Side-chain swaps in a nanobody modelled against HPr

The target is the phosphocarrier protein HPr from Oscillospiraceae: MLCTREVTVQVPDGLHHQTAARFIQTANRFTSVVRVVYGDNNVNAKSLLGVLSLSIGAGTRITITADGADAGEALDALEQCLAGA

The starting binder is a nanobody (VHH): QVQLQESGGGLVQAGGSLRLSCAASGRTDGIAAMGWFRQAPGTEREFVAAILVRSGRTYYADSVKGRFTISIDKAKNTVYLQMNSLKPEDTAVYYCAALRIVSPTRDEEYWGQGTQVTVSS

Co-folded model of the target and the binder:
């Protein structure tokens, strides 16, 4: 089941440093294929190098897609990672 | 399509230094990021450092910040990890990784075979 969610990155680190680490750790808990989409790029949300390569700062609006049996739960958890302190 | 070859590992006393190298060869166009990860026996692989090729922006794990420095020679497609003030807990196999972005919907991640770093007390 494919689910899509637009999320604004509200954490002050953006998708960098500790937040990026927590994000990919969270994504890796789920069996769904999870991707982060920003601009022309679409990367594996379970890859730290992939997530860092997008250079996403605070306040950026991104799209997260999840495809699998736990897709909804994955998106809920990942959105929570990005919702500010 | 991308081969990564690590070198520079070895045995060193606590407080010493080592410099790791990772040379990328093959289809190196589109490499967006390179980095180092490490794994000690009985643990999960952990992030050490990364560099974004285009911007030069660097990232470090808290456990190595201030002691390790990542750098890149873009002409040689080679990334380095300068490791200073080494501690026994830095003992691990160090893996080089590279992210190549082929197209907006296709990214490929490559890993080296690893190089052993052993820090004796």
């Amino acid at each position: 089941m494919l689910c899509t969610r637009e999320v604004t990155v509200q954490v002050p680190d953006g998708l960098h440093h500790q937040t990026a680490a927590r994000f990919i750790q969270t994504a890796n808990r789920f069996t769904s294929v999870v991707r982060v989409v920003y601009g022309d790029n679409n990367v594996n949300a379970k890859s730290l190098l992939g997530v860092l390569s997008l250079s996403i700062g605070a306040g950026t609006r991104i799209t997260i897609t999840a495809d699998g049996a736990d897709a909804g739960e994955a998106l809920d958890a990942l959105e929570q990672c990005l919702a500010g302190a | 399509q991308v081969q990564l070859q690590e070198s520079g590992g070895g045995l060193v006393q606590a407080g010493g230094s080592l410099r790791l190298s990772c040379a990328a060869s093959g289809r190196t166009d589109g490499i967006a990021a390179m980095g180092w990860f490490r794994q000690a026996p009985g643990t999960e692989r952990e992030f050490v450092a990364a560099i974004l090729v285009r911007s030069g922006r660097t990232y470090y794990a808290d456990s190595v910040k201030g002691r390790f420095t990542i750098s890149i020679d873009k002409a040689k497609n080679t990334v380095y990890l300068q490791m200073n003030s080494l501690k026994p807990e830095d003992t691990a196999v160090y893996y080089c990784a590279a992210l190549r972005i082929v197209s907006p919907t296709r990214d490929e991640e490559y890993w080296g075979q690893g190089t052993q770093v052993t820090v004796s007390s």

Residues are numbered sequentially along each chain, without an antibody numbering scheme. On the target, the site spans a helical stretch from L48 to L54, the neighboring loop residues H16, H17 and S47, and a strand region that includes R35 and N41 to N44, with D40 in an adjoining loop.

At the start, binder A33, F37 and L99 rest against target L49, and binder F47 against target L48. In CDR2, L52 meets the target's own L52, while R57 and Y59 lie by target H16. CDR3 supplies polar contacts with target R35, N42, N44 and S47.

All structures and outcomes here are model predictions, and none comes from an experiment. Each mutant is compared with the parent, meaning the best design up to that point.

D107F, in CDR3, is predicted to destabilize the complex. The aspartate forms a salt bridge with target R35 and a hydrogen bond to the backbone of target N44. Phenylalanine can make neither and lies against target N41 and V43 instead, while binder F37 loses touch with target L49. The new nonpolar contact seems a poor exchange for the charged one.

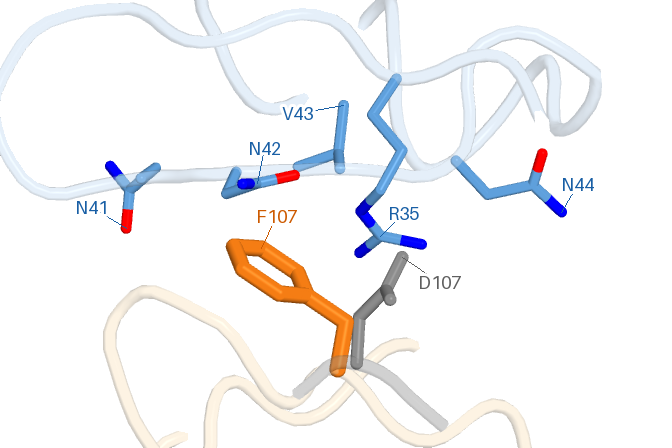
D107F near target R35 and N41 to N44, with the old side chain in gray, the new one in orange and target residues in blue. Here and below, any dashes link polar atoms that lie close in one sampled model; a bond that most other predictions lack is treated as absent in the text.

E109W, also in CDR3, scores far below the parent. The glutamate hydrogen-bonds to target S47, whereas with tryptophan the model finds no reliable placement for the binder. There are no new contacts to interpret, but losing the hydrogen-bond acceptor and adding a large ring could both contribute.

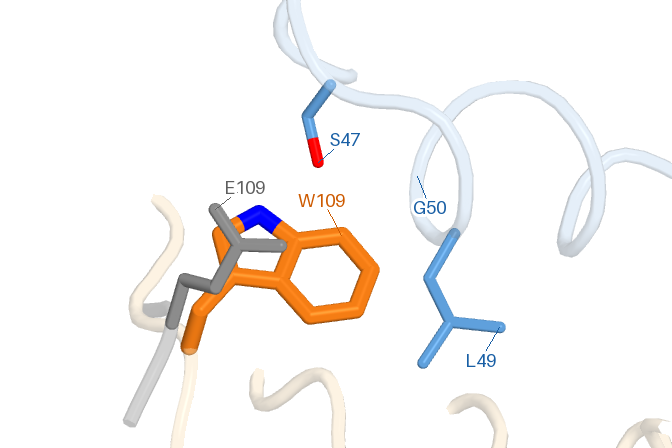
E109W with target S47, L49 and G50.

A33F, in CDR1, is expected to hurt badly. The alanine methyl sits directly against target L49, and the phenylalanine mutant has no trustworthy docked structure. A spot that a methyl group already reaches across probably has no room for a ring.

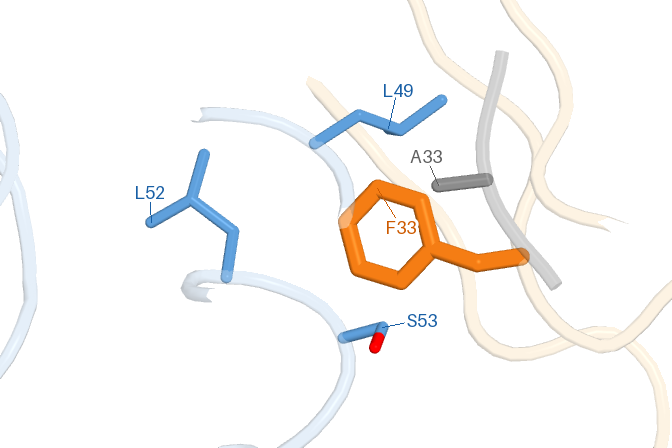
A33F beside target L49, L52 and S53.

With E109I, the modelled interaction gets weaker. Isoleucine gives up the hydrogen bond to target S47 and only grazes S47 and L49, although binder D107 picks up a contact with target V43. Both replacements at 109 remove the carboxylate and both fall behind, which suggests that the polar partner for S47 matters.

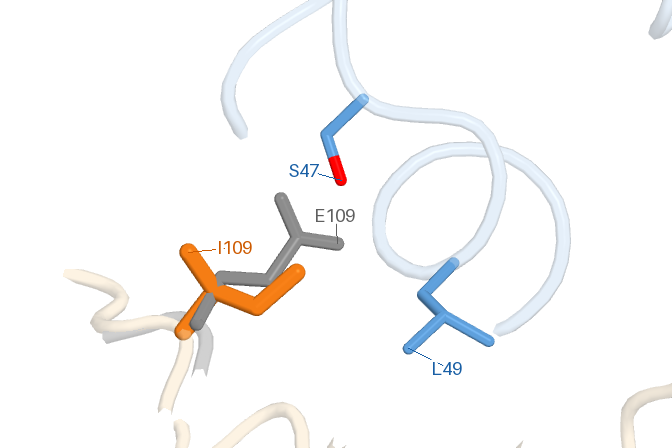
E109I with target S47 and L49.

The CDR1 swap A32Q is predicted to be neutral, so the parent stays. Alanine and glutamine each just brush target S53, and the contact between binder F37 and target L49 drops out. The position apparently has room for a longer side chain, but the amide finds no partner.

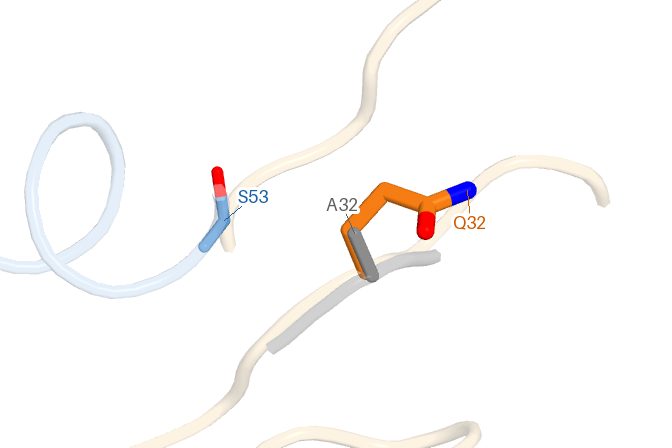
A32Q next to target S53.

I101F, in CDR3, scores about level with the parent and is not kept. Isoleucine lightly touches target N41 and S53. The phenyl ring settles more fully against target N41 and V43, and binder D107 also reaches V43, yet this added contact brings no predicted gain.

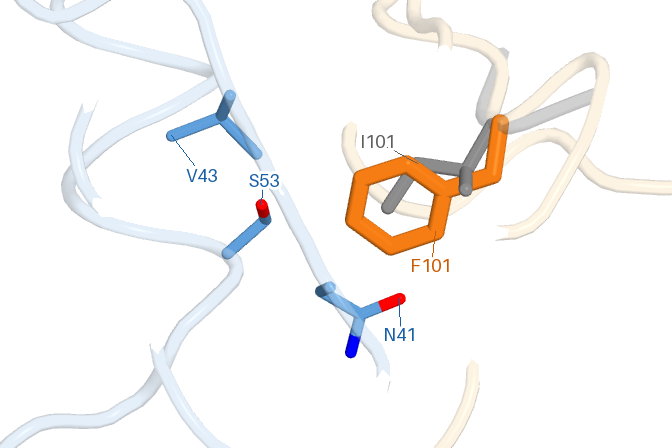
I101F among target N41, V43 and S53.

G35S, at the end of CDR1, is predicted to be strongly deleterious. The glycine lies at the edge of contact with target L49, and with serine the model cannot settle on a binding arrangement. Even a small side chain may crowd the space that receives L49, or the binder's own structure may need glycine here.

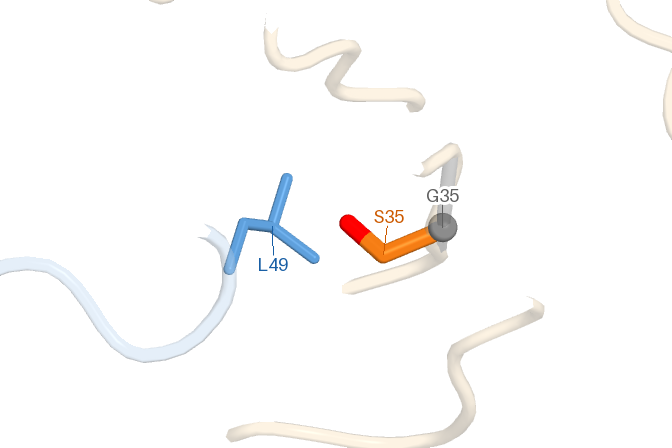
G35S near target L49.

Y59E, in CDR2, leaves the modelled interaction essentially unchanged and is set aside. Tyrosine hydrogen-bonds to target H16 and lies against target H16, H17 and L52. Glutamate keeps all of this except the H17 contact, so the aromatic ring appears dispensable when another side chain can reach the same histidine.

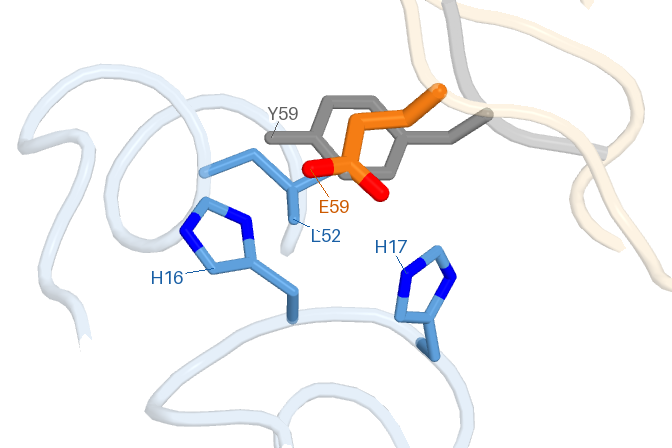
Y59E with target H16, H17 and L52.

A50G, in CDR2, is expected to hurt. The alanine makes only glancing contact with target L49 and L52, and glycine has no lasting contact at all. Removing the methyl may leave a small gap beside the two leucines, or it may loosen the binder's backbone.

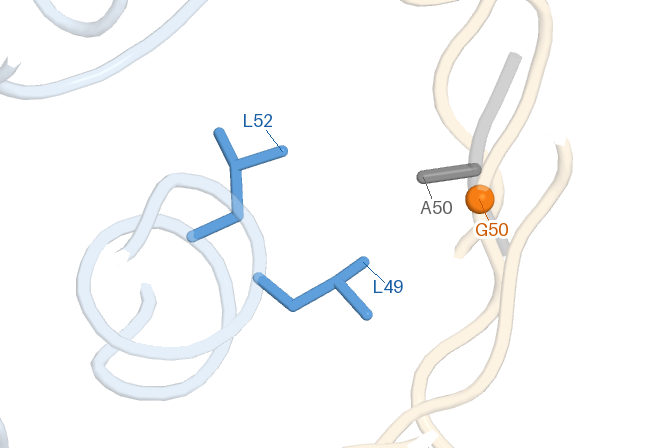
A50G beside target L49 and L52.

T105V, in CDR3, makes no appreciable difference to the prediction, and threonine stays. Both side chains skim target R35 and N42. They are nearly the same shape, so the result suggests that the threonine hydroxyl does little for this interface.

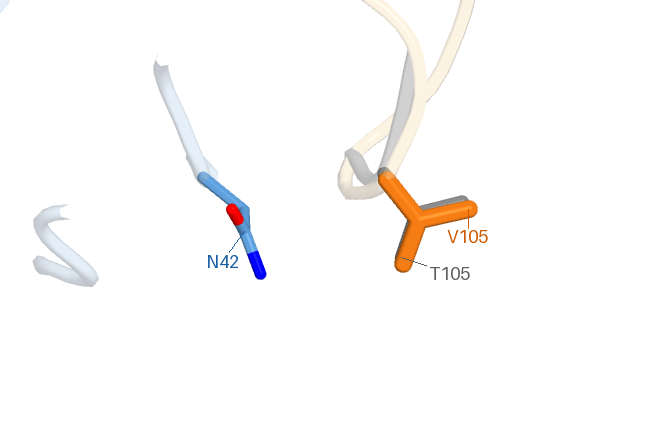
T105V next to target N42.

I101L is predicted to stabilize the complex, and this mutant becomes the parent. The light contacts at this position shift from target N41 and S53 to N41 and V43, and binder D107 gains a contact with V43. These changes do not explain the result, since the neutral I101F reaches the same residues and brings the same D107 contact. Leucine's branching may simply fit the loop more comfortably.

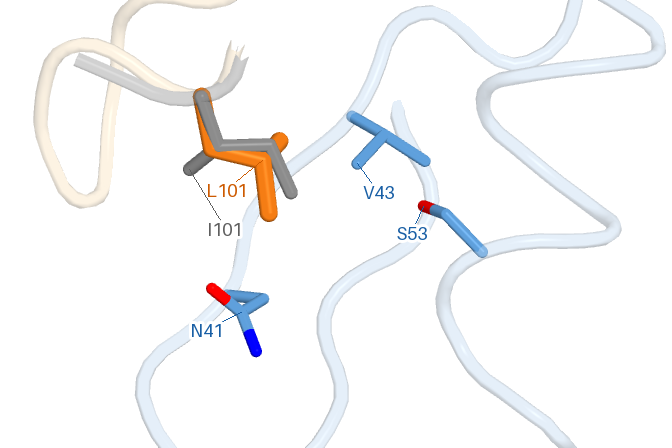
I101L among target N41, V43 and S53.

L52Y, in CDR2, scores far below the new parent. Binder L52 nestles against target L52, a leucine pairing that buries nonpolar surface on both sides. With tyrosine, the model gives no dependable complex. The longer, rigid ring and its hydroxyl are probably hard to fit against this part of the helix.

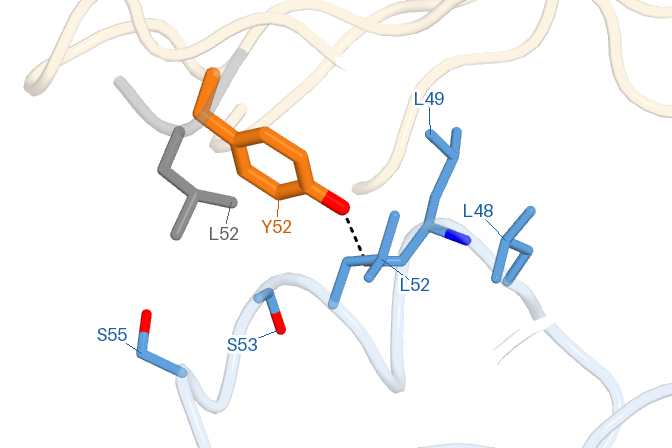
Binder swap L52Y with target L48, L49, L52, S53 and S55.

With R106Y, in CDR3, the modelled interaction gets stronger, and the swap is carried forward alongside I101L. The arginine has no persistent contact with the target, whereas tyrosine lies against target R35. The backbone hydrogen bond with target N42 also passes from binder P104 to D107. An aromatic ring is a good partner for an arginine side chain, and removing a positive charge near R35 may help as well.

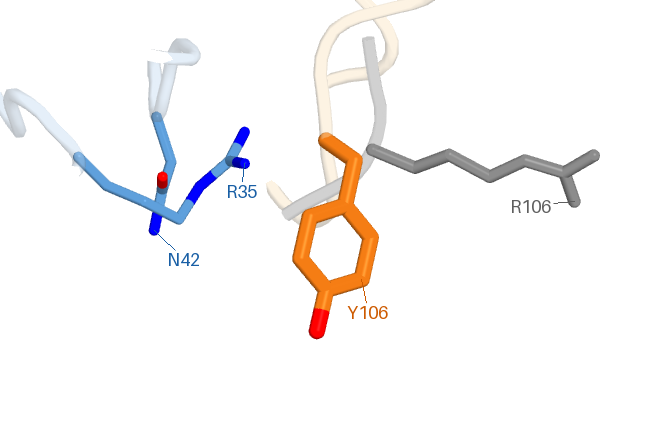
R106Y with target R35 and N42.

L99W, in CDR3, is predicted to be deleterious. Leucine covers target L49 and G50, and tryptophan extends that coverage to V43 and S53. Binder A33 and L52 gain contacts with target L49 and S53 respectively, but binder F37 leaves L49, Y106 leaves target R35, and the backbone bond with target N42 reverts from D107 to P104. The larger ring seems to win its contacts by displacing the arrangement around it.

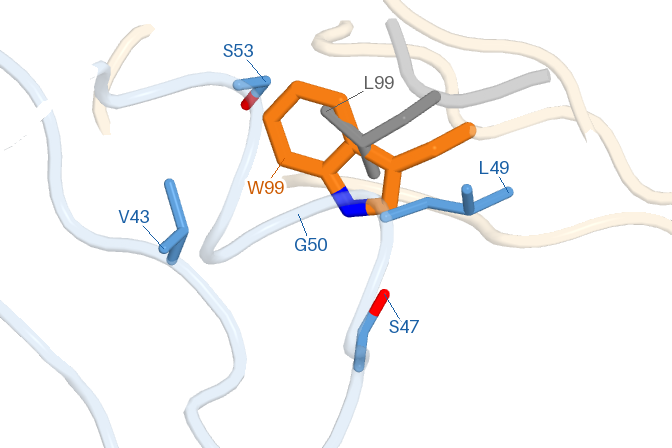
L99W with target V43, S47, L49, G50 and S53.

A32G scores below the parent. Alanine's faint contact with target S53 disappears, and glycine offers nothing in its place. Since glutamine is tolerated here, the position seems to benefit from having some side chain, perhaps as much to restrain CDR1 as to touch the target.

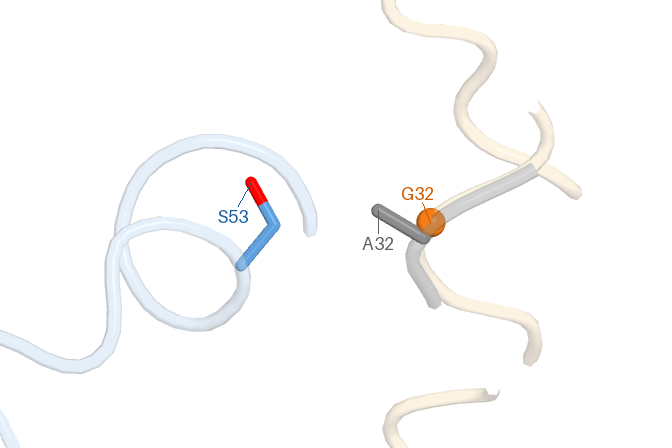
A32G next to target S53.

D107S is predicted to destabilize the complex. Serine retains the backbone hydrogen bond with target N42 and the contact with V43. It loses the salt bridge to target R35 and the hydrogen bond to the N44 backbone, and binder Y106 slips off R35. A small polar residue and a large nonpolar one now both fall short at 107, which points to the carboxylate as the useful feature.

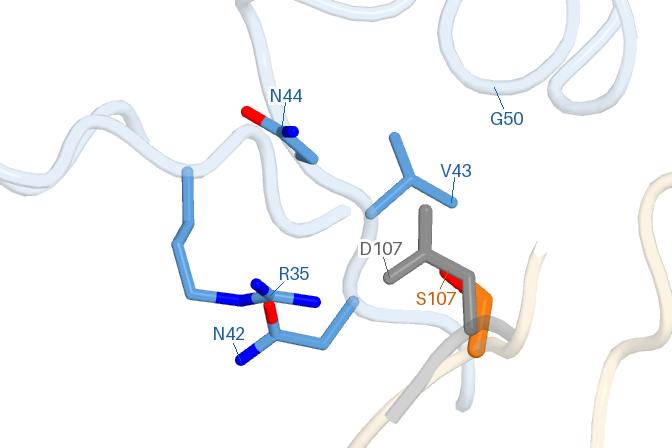
D107S with target R35, N42, V43, N44 and G50.

R57M, in CDR2, is predicted to be neutral and is not adopted. In the parent, the arginine rests on target H16 and hydrogen-bonds to H17, while methionine only brushes H16. These contacts seem to contribute little overall, perhaps because binder Y59 also engages the histidines.

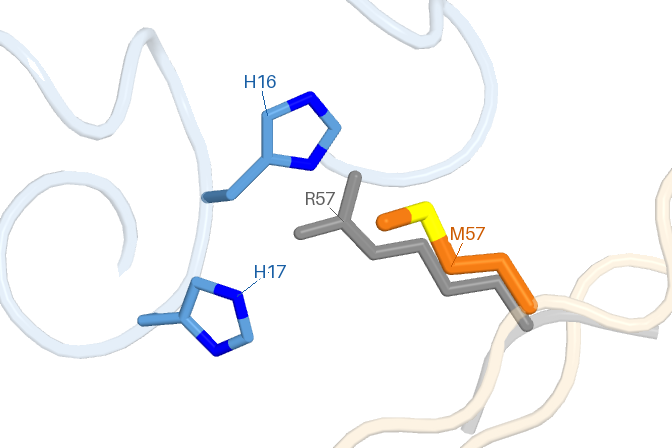
R57M beside target H16 and H17.

P104R, in CDR3, is predicted to be beneficial and is kept. Proline has only marginal contact with target D40. Arginine lies against D40, forms a salt bridge with it and adds a backbone-to-backbone hydrogen bond, while binder L101 closes in on target V43. Charge pairing is a likely reason, and replacing proline also provides a backbone NH and lets the loop take new shapes.

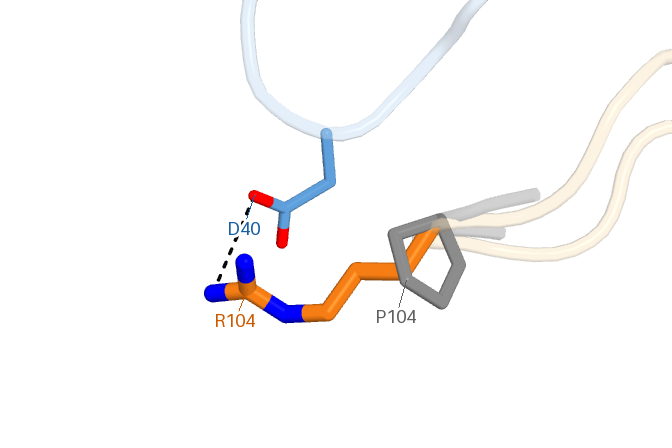
P104R with target D40.

The best design carries I101L, P104R and R106Y and scores far above the starting nanobody: QVQLQESGGGLVQAGGSLRLSCAASGRTDGIAAMGWFRQAPGTEREFVAAILVRSGRTYYADSVKGRFTISIDKAKNTVYLQMNSLKPEDTAVYYCAALRLVSRTYDEEYWGQGTQVTVSS

Its interface is predicted with confidence. All the retained swaps are in CDR3, facing the target's strand region and D40. In this model, binder S103 also hydrogen-bonds to target D40, and Y106 rests on target N42 as well as R35.

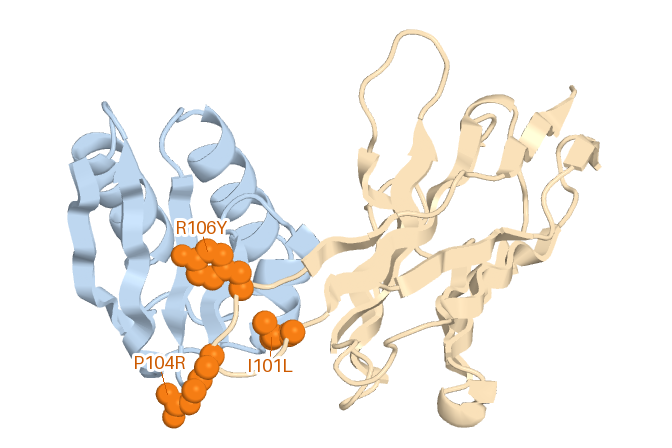
The whole final complex, with the target in pale blue, the binder in pale orange and the side chains that differ from the start as orange spheres.

Around target L48, L49 and L52, the predictions favor a close-fitting nonpolar surface. Binder F37, F47, L52 and L99 provide it, although the two framework phenylalanines are not varied here. The small residues nearby are best left as A33, G35 and A50. Added bulk at binder 33, 35, 52 or 99 is disfavored, as is trimming 32 or 50 to glycine.

At the polar parts of the site, the predictions favor matching each target group: aspartate at binder 107 for R35 and the N44 backbone, glutamate at 109 for S47, and arginine at 104 for D40. Tyrosine at 106 suits target R35, and leucine is the preferred residue of those tried at 101, beside target N41 and V43. Binder 57, 59 and 105 tolerate the alternatives tried without gaining from them. The moves to avoid are giving up either carboxylate, at 107 or 109, and enlarging side chains against the target's leucine-rich helix for the sake of more contact.